The target is 7-methyl-GTP pyrophosphatase from Escherichia coli.

Target sequence: MPKLILASTSPWRRALLEKLQISFECAAPEVDETPRSDESPRQLVLRLAQEKAQSLASRYPDHLIIGSDQVCVLDGEITGKPLTEENARLQLRKASGNIVTFYTGLALFNSANGHLQTEVEPFDVHFRHLSEAEIDNYVRKEHPLHCAGSFKSEGFGITLFERLEGRDPNTLVGLPLIALCQMLRREGKNPLMG

Starting nanobody, numbered sequentially along the chain: EVQLLESGGGEVQPGGSLRLSCAASGFTISDYDISWYRQAPGKQREWVSIIFDFGLPLYAESVKGRFTISRDNAKNTLYLQMSSLRAEDTAVYYCARQETIGGTTIISPEYAYWGQGTLVTVKP

In silico complex, binder last:
């Protein structure tokens, strides 16, 4: 049975993968994350997920290597971390009464035989209409300056939503676990069996 | 009746170039994820490149920067432009239509419809 590597240094993705109760290690992928000018959000995350997984293949032979990448799309634009309170308020104004879509790419690469599985999973966050006071208070209370889209769905961000729409709530956080379990089963690594 | 017919193989010197073609019939190539694989003598069949139905190309690390996958939808034909060829690139090259199951593209030999193959020989 190949050992499992998560090609990420994200503590959030590590915590999500721990839910599967299987042994794994984390390693930093070596990837240029610069978007290409002709890439859609789906194309970008699919490519980066695959590249992250493959970047570790020579260092980790005989491993199942998990790669993932995520973008937040608001008003048709890839939206990054706000980094300032002013930008966070701006992102939340754009999100108010709107749908914010997260696209998460997932790749599982078997370095023993070169087999690859890839998928892109969308997750829609439906925002209710927000007042300026609500936006100001949310930013002050949650301080979401390092969260793309300026909210944390697992925290106080639940107060901002009309509804959440997607296959897997873990996808919104950063790792599509239902999809990953399907990929792992095809590679003979069922979390329920071991 | 899905058919894939590769052509363009031959002998080439190290550092040389070749362009492989894969003519598809019985389906529209732009509706599917289409791969190139190769199999050297005594080796397992190995994935080389894929172009997804939405146009994104991906490459195995061993060929990245040297090979370019493309397609001509009007001719229903897939191409592999190979450059900077090395002795280890000697193989029978196959094009393959990959399967998608439950939204997952599975890039492995068991989940593909295969062509007949074309031989590429890079002289020592």
């Amino acid at each position: 049975m190949p050992k499992l590597i998560l090609a990420s240094t994200s503590p959030w993705r590590r915590a999500l993968l721990e839910k599967l109760q299987i042994s794994f290690e984390c390693a930093a992928p070596e990837v240029d994350e610069t978007p290409r000018s002709d890439e859609s959000p789906r194309q970008l995350v699919l490519r980066l997920a695959q590249e992250k997984a493959q970047s570790l293949a020579s260092r980790y032979p005989d491993h199942l290597i998990i790669g993932s990448d995520q973008v937040c799309v608001l008003d048709g634009e890839i939206t990054g971390k706000p980094l300032t309170e002013e930008n966070a308020r701006l992102q939340l104004r754009k999100a108010s009464g709107n749908i914010v879509t997260f696209y998460t790419g997932l790749a599982l690469f078997n370095s023993a035989n070169g087999h690859l599985q890839t998928e892109v999973e969308p997750f829609d966050v439906h925002f209710r209409h927000l007042s300026e006071a609500e936006i100001d208070n949310y930013v002050r209370k949650e301080h979401p300056l390092h969260c793309a889209g300026s909210f944390k769905s697992e925290g106080f961000g639940i107060t901002l939503f009309e509804r959440l729409e997607g296959r897997d709530p873990n996808t919104l956080v950063g790792l599509p676990l239902i999809a990953l379990c399907q990929m792992l089963r095809r590679e003979g690594k069922n979390p329920l069996m071991g | 009746e899905v058919q894939l017919l590769e052509s363009g193989g031959g002998e080439v010197q190290p550092g040389g170039s070749l362009r492989l073609s894969c003519a598809a019939s019985g389906f529209t190539i732009s509706d599917y994820d289409i791969s190139w694989y190769r199999q050297a003598p005594g080796k397992q069949r190995e994935w080389v490149s894929i172009i997804f139905d939405f146009g994104l190309p991906l490459y195995a690390e061993s060929v990245k920067g040297r090979f370019t996958i493309s397609r001509d939808n009007a001719k229903n034909t897939l191409y592999l432009q190979m450059s900077s060829l090395r002795a280890e690139d000697t193989a029978v090259y196959y094009c393959a239509r990959q399967e998608t199951i439950g939204g997952t593209t599975i890039i492995s030999p068991e989940y593909a419809y295969w062509g007949q193959g074309t031989l590429v020989t890079v002289k020592p």

All structures and binding effects described here are computed predictions, and none has been measured.

Trial 1 puts S108V into CDR3 of the starting design, our first reference, and the mutant scores about level with it. Valine rests against target H115 just as serine does. Elsewhere, binder Y59 and E61 gain backbone hydrogen bonds to target Q50 and Q54, while binder T104 and P109 lose their packing against target Q117 and H115. These shifts may cancel out, and the reference keeps its serine.

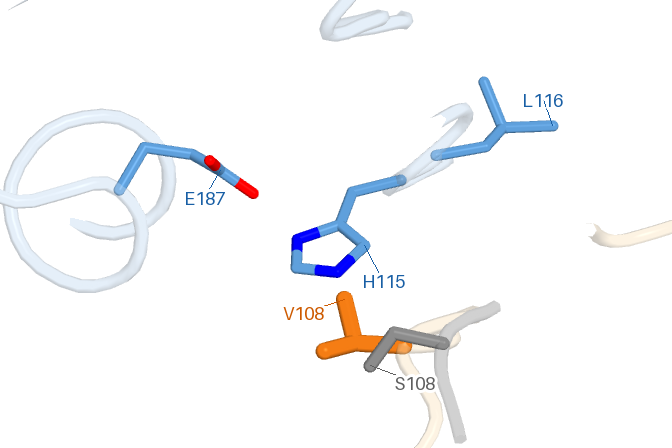
S108V near target H115, L116 and E187, with the old side chain in gray, the new one in orange and target residues in blue. These views use one predicted model apiece and draw its polar contacts as dashes; only those that persist from model to model count as bonds in the text.

Trial 2, F52L in CDR2, leaves predicted binding essentially unchanged. Both side chains lie against L46 on a target helix, which suggests that a smaller hydrophobic group can stand in for the ring. Binder K64 also comes near the like charge of target R36. The mutation is not kept.

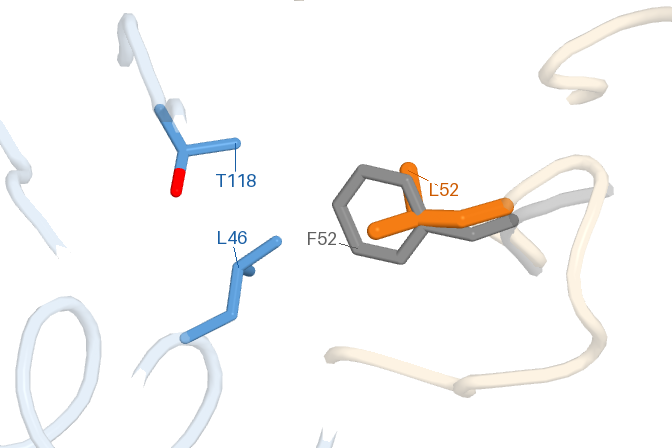
F52L with target L46 and T118.

Trial 3 combines F52L with L56V, also in CDR2, and the result is a far poorer predicted binder. In the reference, binder L56 spans Q43, L46 and R47 along the target helix; the mutant cannot be placed reliably on the target at all. Since F52L alone is tolerated, suspicion falls on the shorter, beta-branched valine, or on trimming two side chains that share target L46. The pair is dropped.

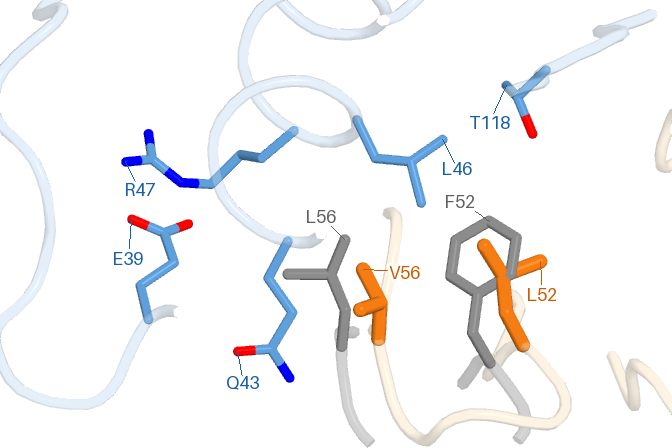
F52L and L56V with target E39, Q43, L46, R47 and T118.

In trial 4, G102E in CDR3 makes little difference to expected affinity. The glycine only grazes target E119 and R167, whereas glutamate reaches target Q182 and forms a hydrogen bond. Such a bond may do little more than replace one to water. The reference stays as it is.

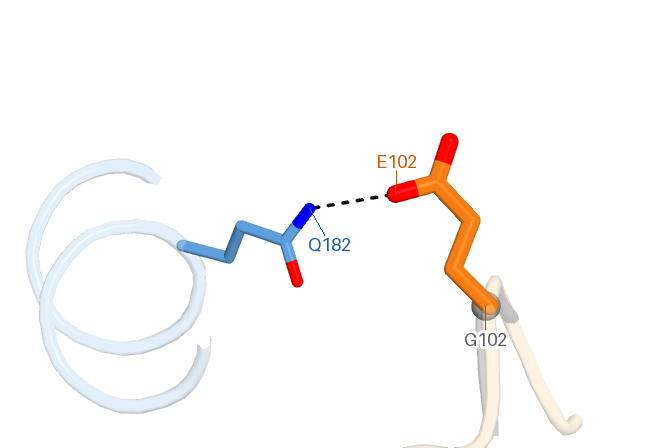
G102E with target Q182.

Trial 5 makes I106G in CDR3, which is predicted to diminish binding sharply. The isoleucine lies against target Q117 and R186, and without it the model finds no dependable binding mode. Glycine removes that packing and loosens the backbone, and either effect could matter. Isoleucine stays.

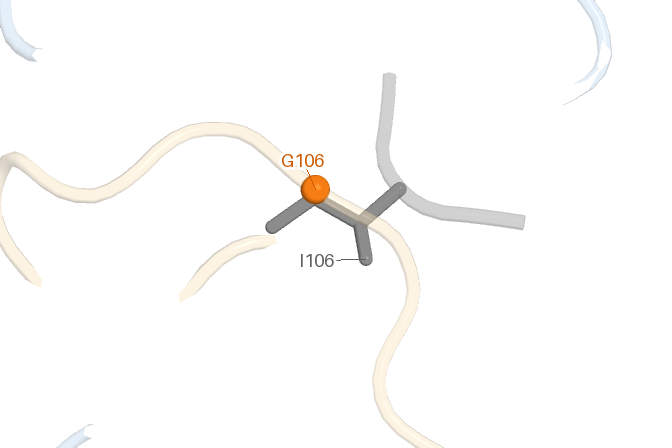
I106G, with the reference binder superimposed on the mutant.

With Y32N in CDR1, trial 6 scores above the reference. Neither tyrosine nor asparagine makes a persistent contact with the target, so the interface offers no explanation for the gain. The N32 design becomes the reference.

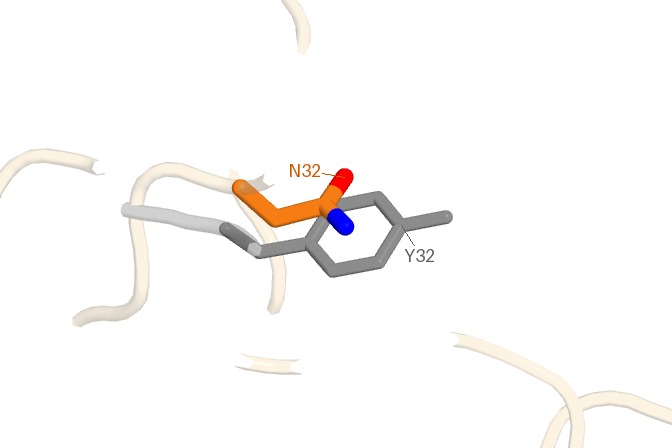
Y32N, with no target residue near enough to be drawn.

Trial 7 introduces I107A in CDR3, and the modelled interaction gets much weaker. Binder I107 holds L116, on a target strand, in two ways: through a hydrogen bond between the backbones and through side-chain packing. Alanine could in principle make the same bond, yet no convincing complex forms, so the nonpolar bulk is probably needed to seat this stretch. The mutation is discarded.

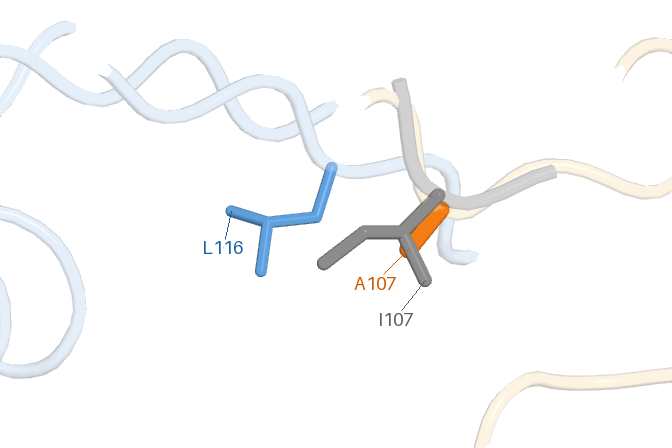
I107A with target L116.

Trial 8 pairs F54S with L56S in CDR2 and is expected to reduce affinity greatly. Between them, the original residues cover target R42, Q43, L46 and R47, and F54 adds a backbone hydrogen bond to Q43. With two serines, the binder's placement becomes uncertain. Small polar groups seem ill suited to covering a leucine and the aliphatic stems of its neighbours, though the loss cannot be assigned to either mutation alone. Neither is kept.

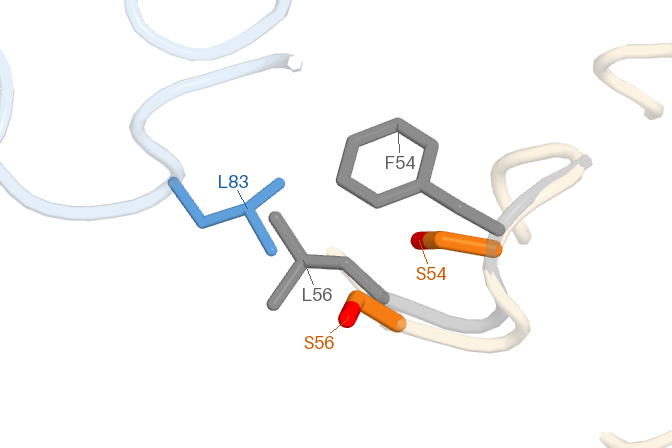
F54S and L56S with target L83, the reference binder superimposed on the mutant.

Trial 9, P57K in CDR2, scores on a par with the reference. Although it sits between two binder leucines that touch the helix, position 57 makes no lasting target contact as proline or lysine. Binder F54 loses its packing against target R42 at no evident cost, and the proline is retained.

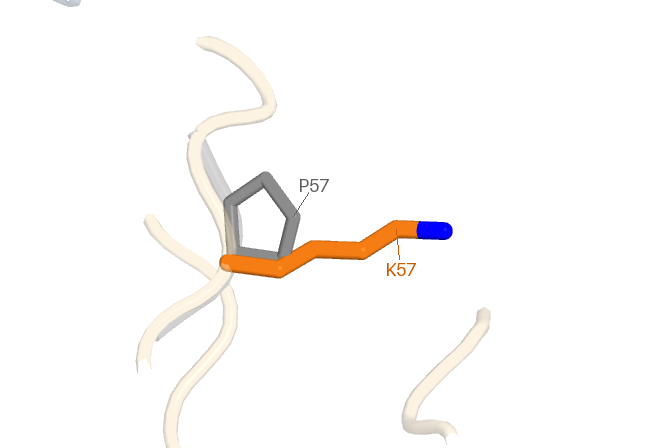
A close view of P57K in the binder.

Trial 10 changes two CDR3 neighbours, T104L and T105H, and scores far below the reference. Binder T104 hydrogen-bonds to target E119 and leans on Q117 and M183, while binder T105 pairs its backbone with that of target T118. Leucine cannot make the side-chain hydrogen bond, and histidine may favor an extended backbone less than threonine does. The mutant has no trustworthy bound structure in which to check either idea, and both threonines stay.

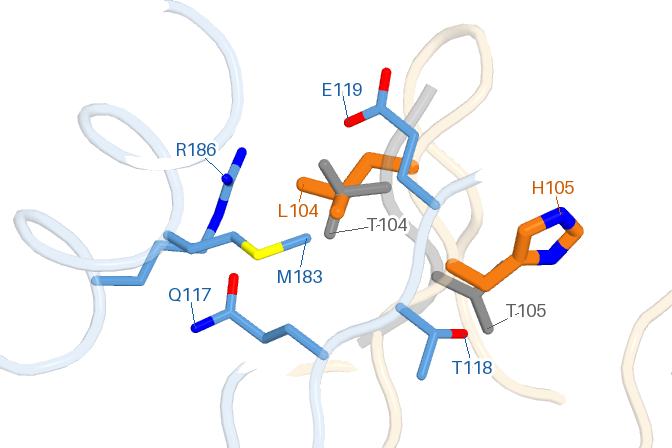
T104L and T105H with target Q117, T118, E119, M183 and R186.

In trial 11, I106E gives a much poorer predicted binder. A salt bridge to target R186 looks plausible on paper, but the binder no longer settles into a defined position. Taken with I106G, this suggests that target Q117 and R186 serve here as a packing surface for a nonpolar side chain. The reference is unchanged.

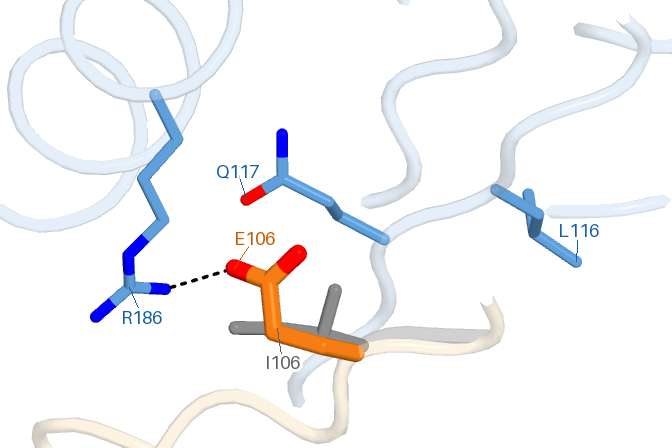
I106E with target L116, Q117 and R186.

Trial 12 tries P57L, and the modelled interaction is about as strong as before. Leucine, like proline, finds no regular partner on the target, and the adjacent binder L56 loses its contact with target R47. Neither charge nor hydrophobic bulk appears to help at position 57, so proline remains.

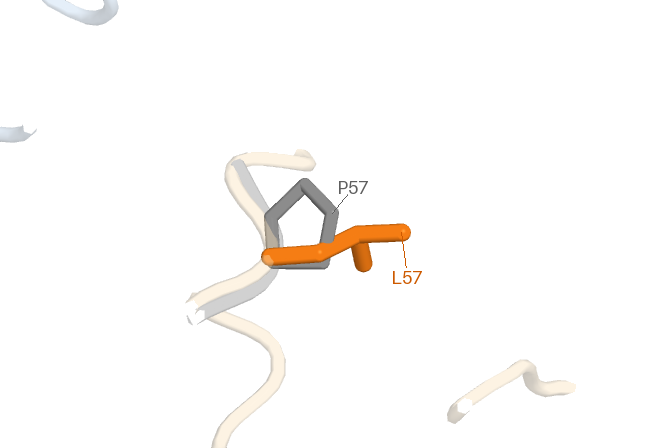
A close view of P57L in the binder.

Trial 13 joins P57T in CDR2 to I107V in CDR3, with no appreciable change in predicted affinity. Position 57 still does not engage the target, and V107 preserves both the backbone hydrogen bond and the packing with target L116. Set beside I107A, this suggests that a beta-branched hydrophobic residue is enough, even one carbon short of isoleucine. Neither mutation is carried forward.

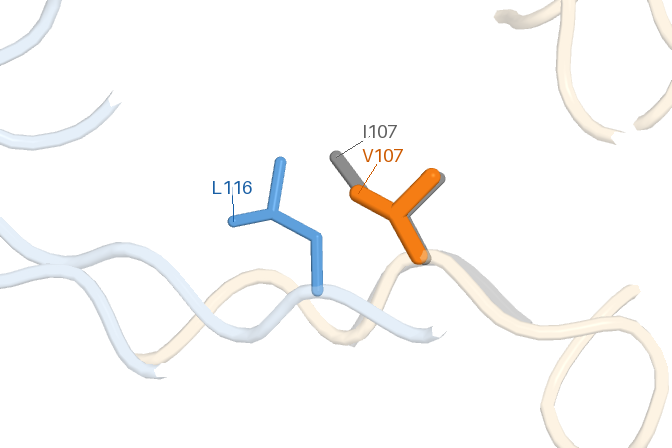
I107V with target L116.

Trial 14 places G55H in CDR2 and is predicted to boost binding. Histidine, like the glycine before it, only brushes target Q43, so no new contact accounts for the gain. An effect on the shape of the loop between binder F54 and L56 is possible. H55 joins N32 in the reference.

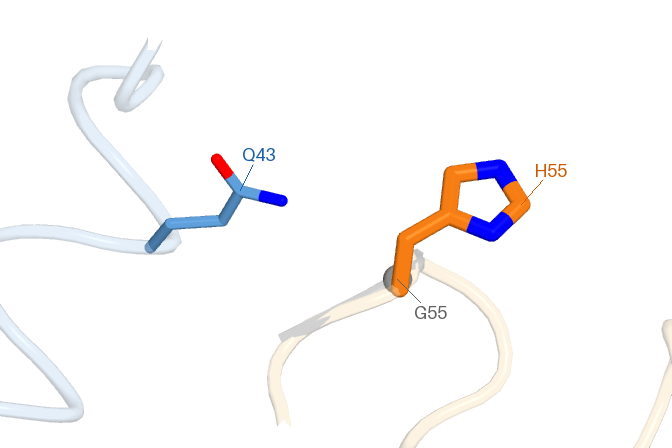
G55H with target Q43.

In trial 15, I29F in CDR1 comes with L56A in CDR2, and the modelled interaction gets weaker. Position 29 has no stable target contact in either form. A56 still touches target Q43 but gives up L46 and R47. Its neighbours gain contacts: binder F52 with target T118, binder L58 with target L46, and binder H55 through a backbone hydrogen bond to target Q43. The lost leucine packing is the likeliest cause of the decline, although I29F may contribute, and both mutations are set aside.

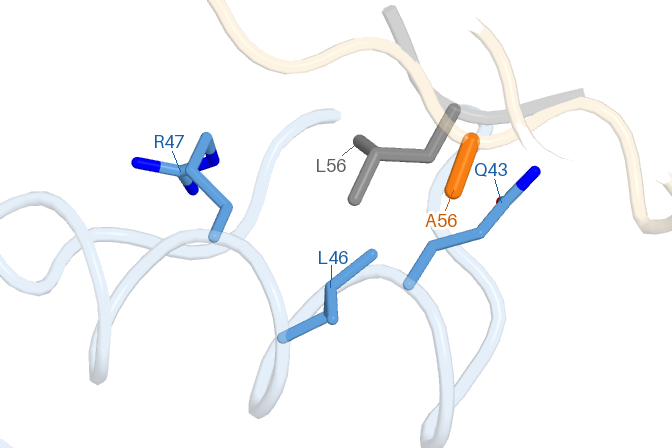
L56A with target Q43, L46 and R47.

Trial 16, N32S in CDR1 together with G102D in CDR3, is expected to enhance affinity. Position 32 still lacks a consistent target partner, and D102 makes only glancing contact with target Q182, as well as with the E119 and R167 that glycine already skims. These contacts do not explain the improvement, and neither mutation is tested alone. Both enter the reference.

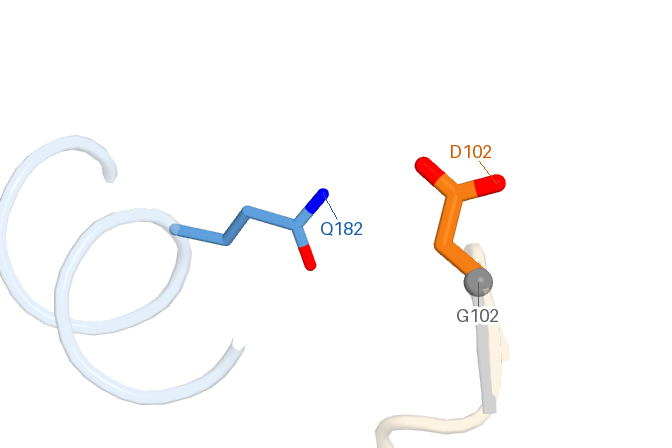
G102D with target Q182.

Trial 17 makes T104Q in CDR3, giving what is probably a poorer predicted binder. Glutamine keeps the threonine's hydrogen bond to target E119 and its packing against M183. It also packs against E119 and adds hydrogen bonds to target Q182, R186 and the backbone of A179. Meanwhile, binder framework residue W47 loses contact with target L116, and binder L58 with target R47. The longer side chain may win its local bonds by shifting the rest of the interface, and threonine is kept.

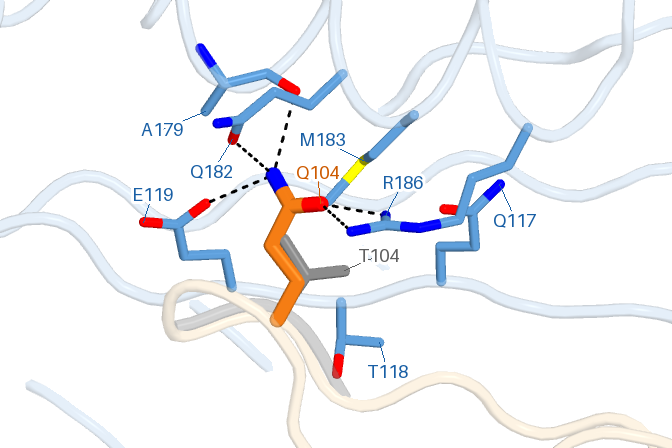
T104Q with target Q117, T118, E119, A179, Q182, M183 and R186.

The best design overall is the one from trial 16. It carries Y32S, G55H and G102D relative to the start, scores far above that design, and has a confidently predicted interface.

Final sequence: EVQLLESGGGEVQPGGSLRLSCAASGFTISDSDISWYRQAPGKQREWVSIIFDFHLPLYAESVKGRFTISRDNAKNTLYLQMSSLRAEDTAVYYCARQETIDGTTIISPEYAYWGQGTLVTVKP

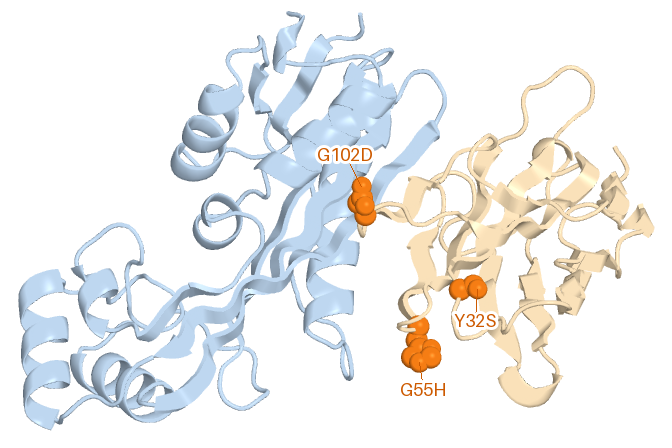
The whole final complex, with the target in pale blue, the binder in pale orange and the side chains that differ from the start as orange spheres.

The predictions favor a binder that grips two features of this target. The first is the helix bearing R42, Q43, L46, R47 and Q50, which is covered by the large hydrophobic CDR2 residues F52, F54, L56 and L58. Leucine can replace F52 when it is the only change, but every design that shrinks L56 fares worse, always in company with another mutation. Farther along the helix, binder framework residue E61 rests against target Q54, and binder K64 forms a salt bridge with target E51.

The second is the target strand from H115 to E119, along with nearby M183 and R186. Binder T105 and I107 pair their backbones with target T118 and L116, binder W47 also packs against L116, and binder S108 and P109 cover target H115. The models prefer a compact hydrogen-bonding threonine at binder position 104, isoleucine at 106, and isoleucine or valine at 107.

The predicted gains come from binder positions with little or no target contact (32, 55 and possibly 102), while the substitutions tried at 57 make no clear difference. The predictions therefore favor varying the periphery and preserving the core. They argue against replacing its hydrophobic residues with very small or charged ones, and against adding hydrogen bonds at the expense of packing elsewhere.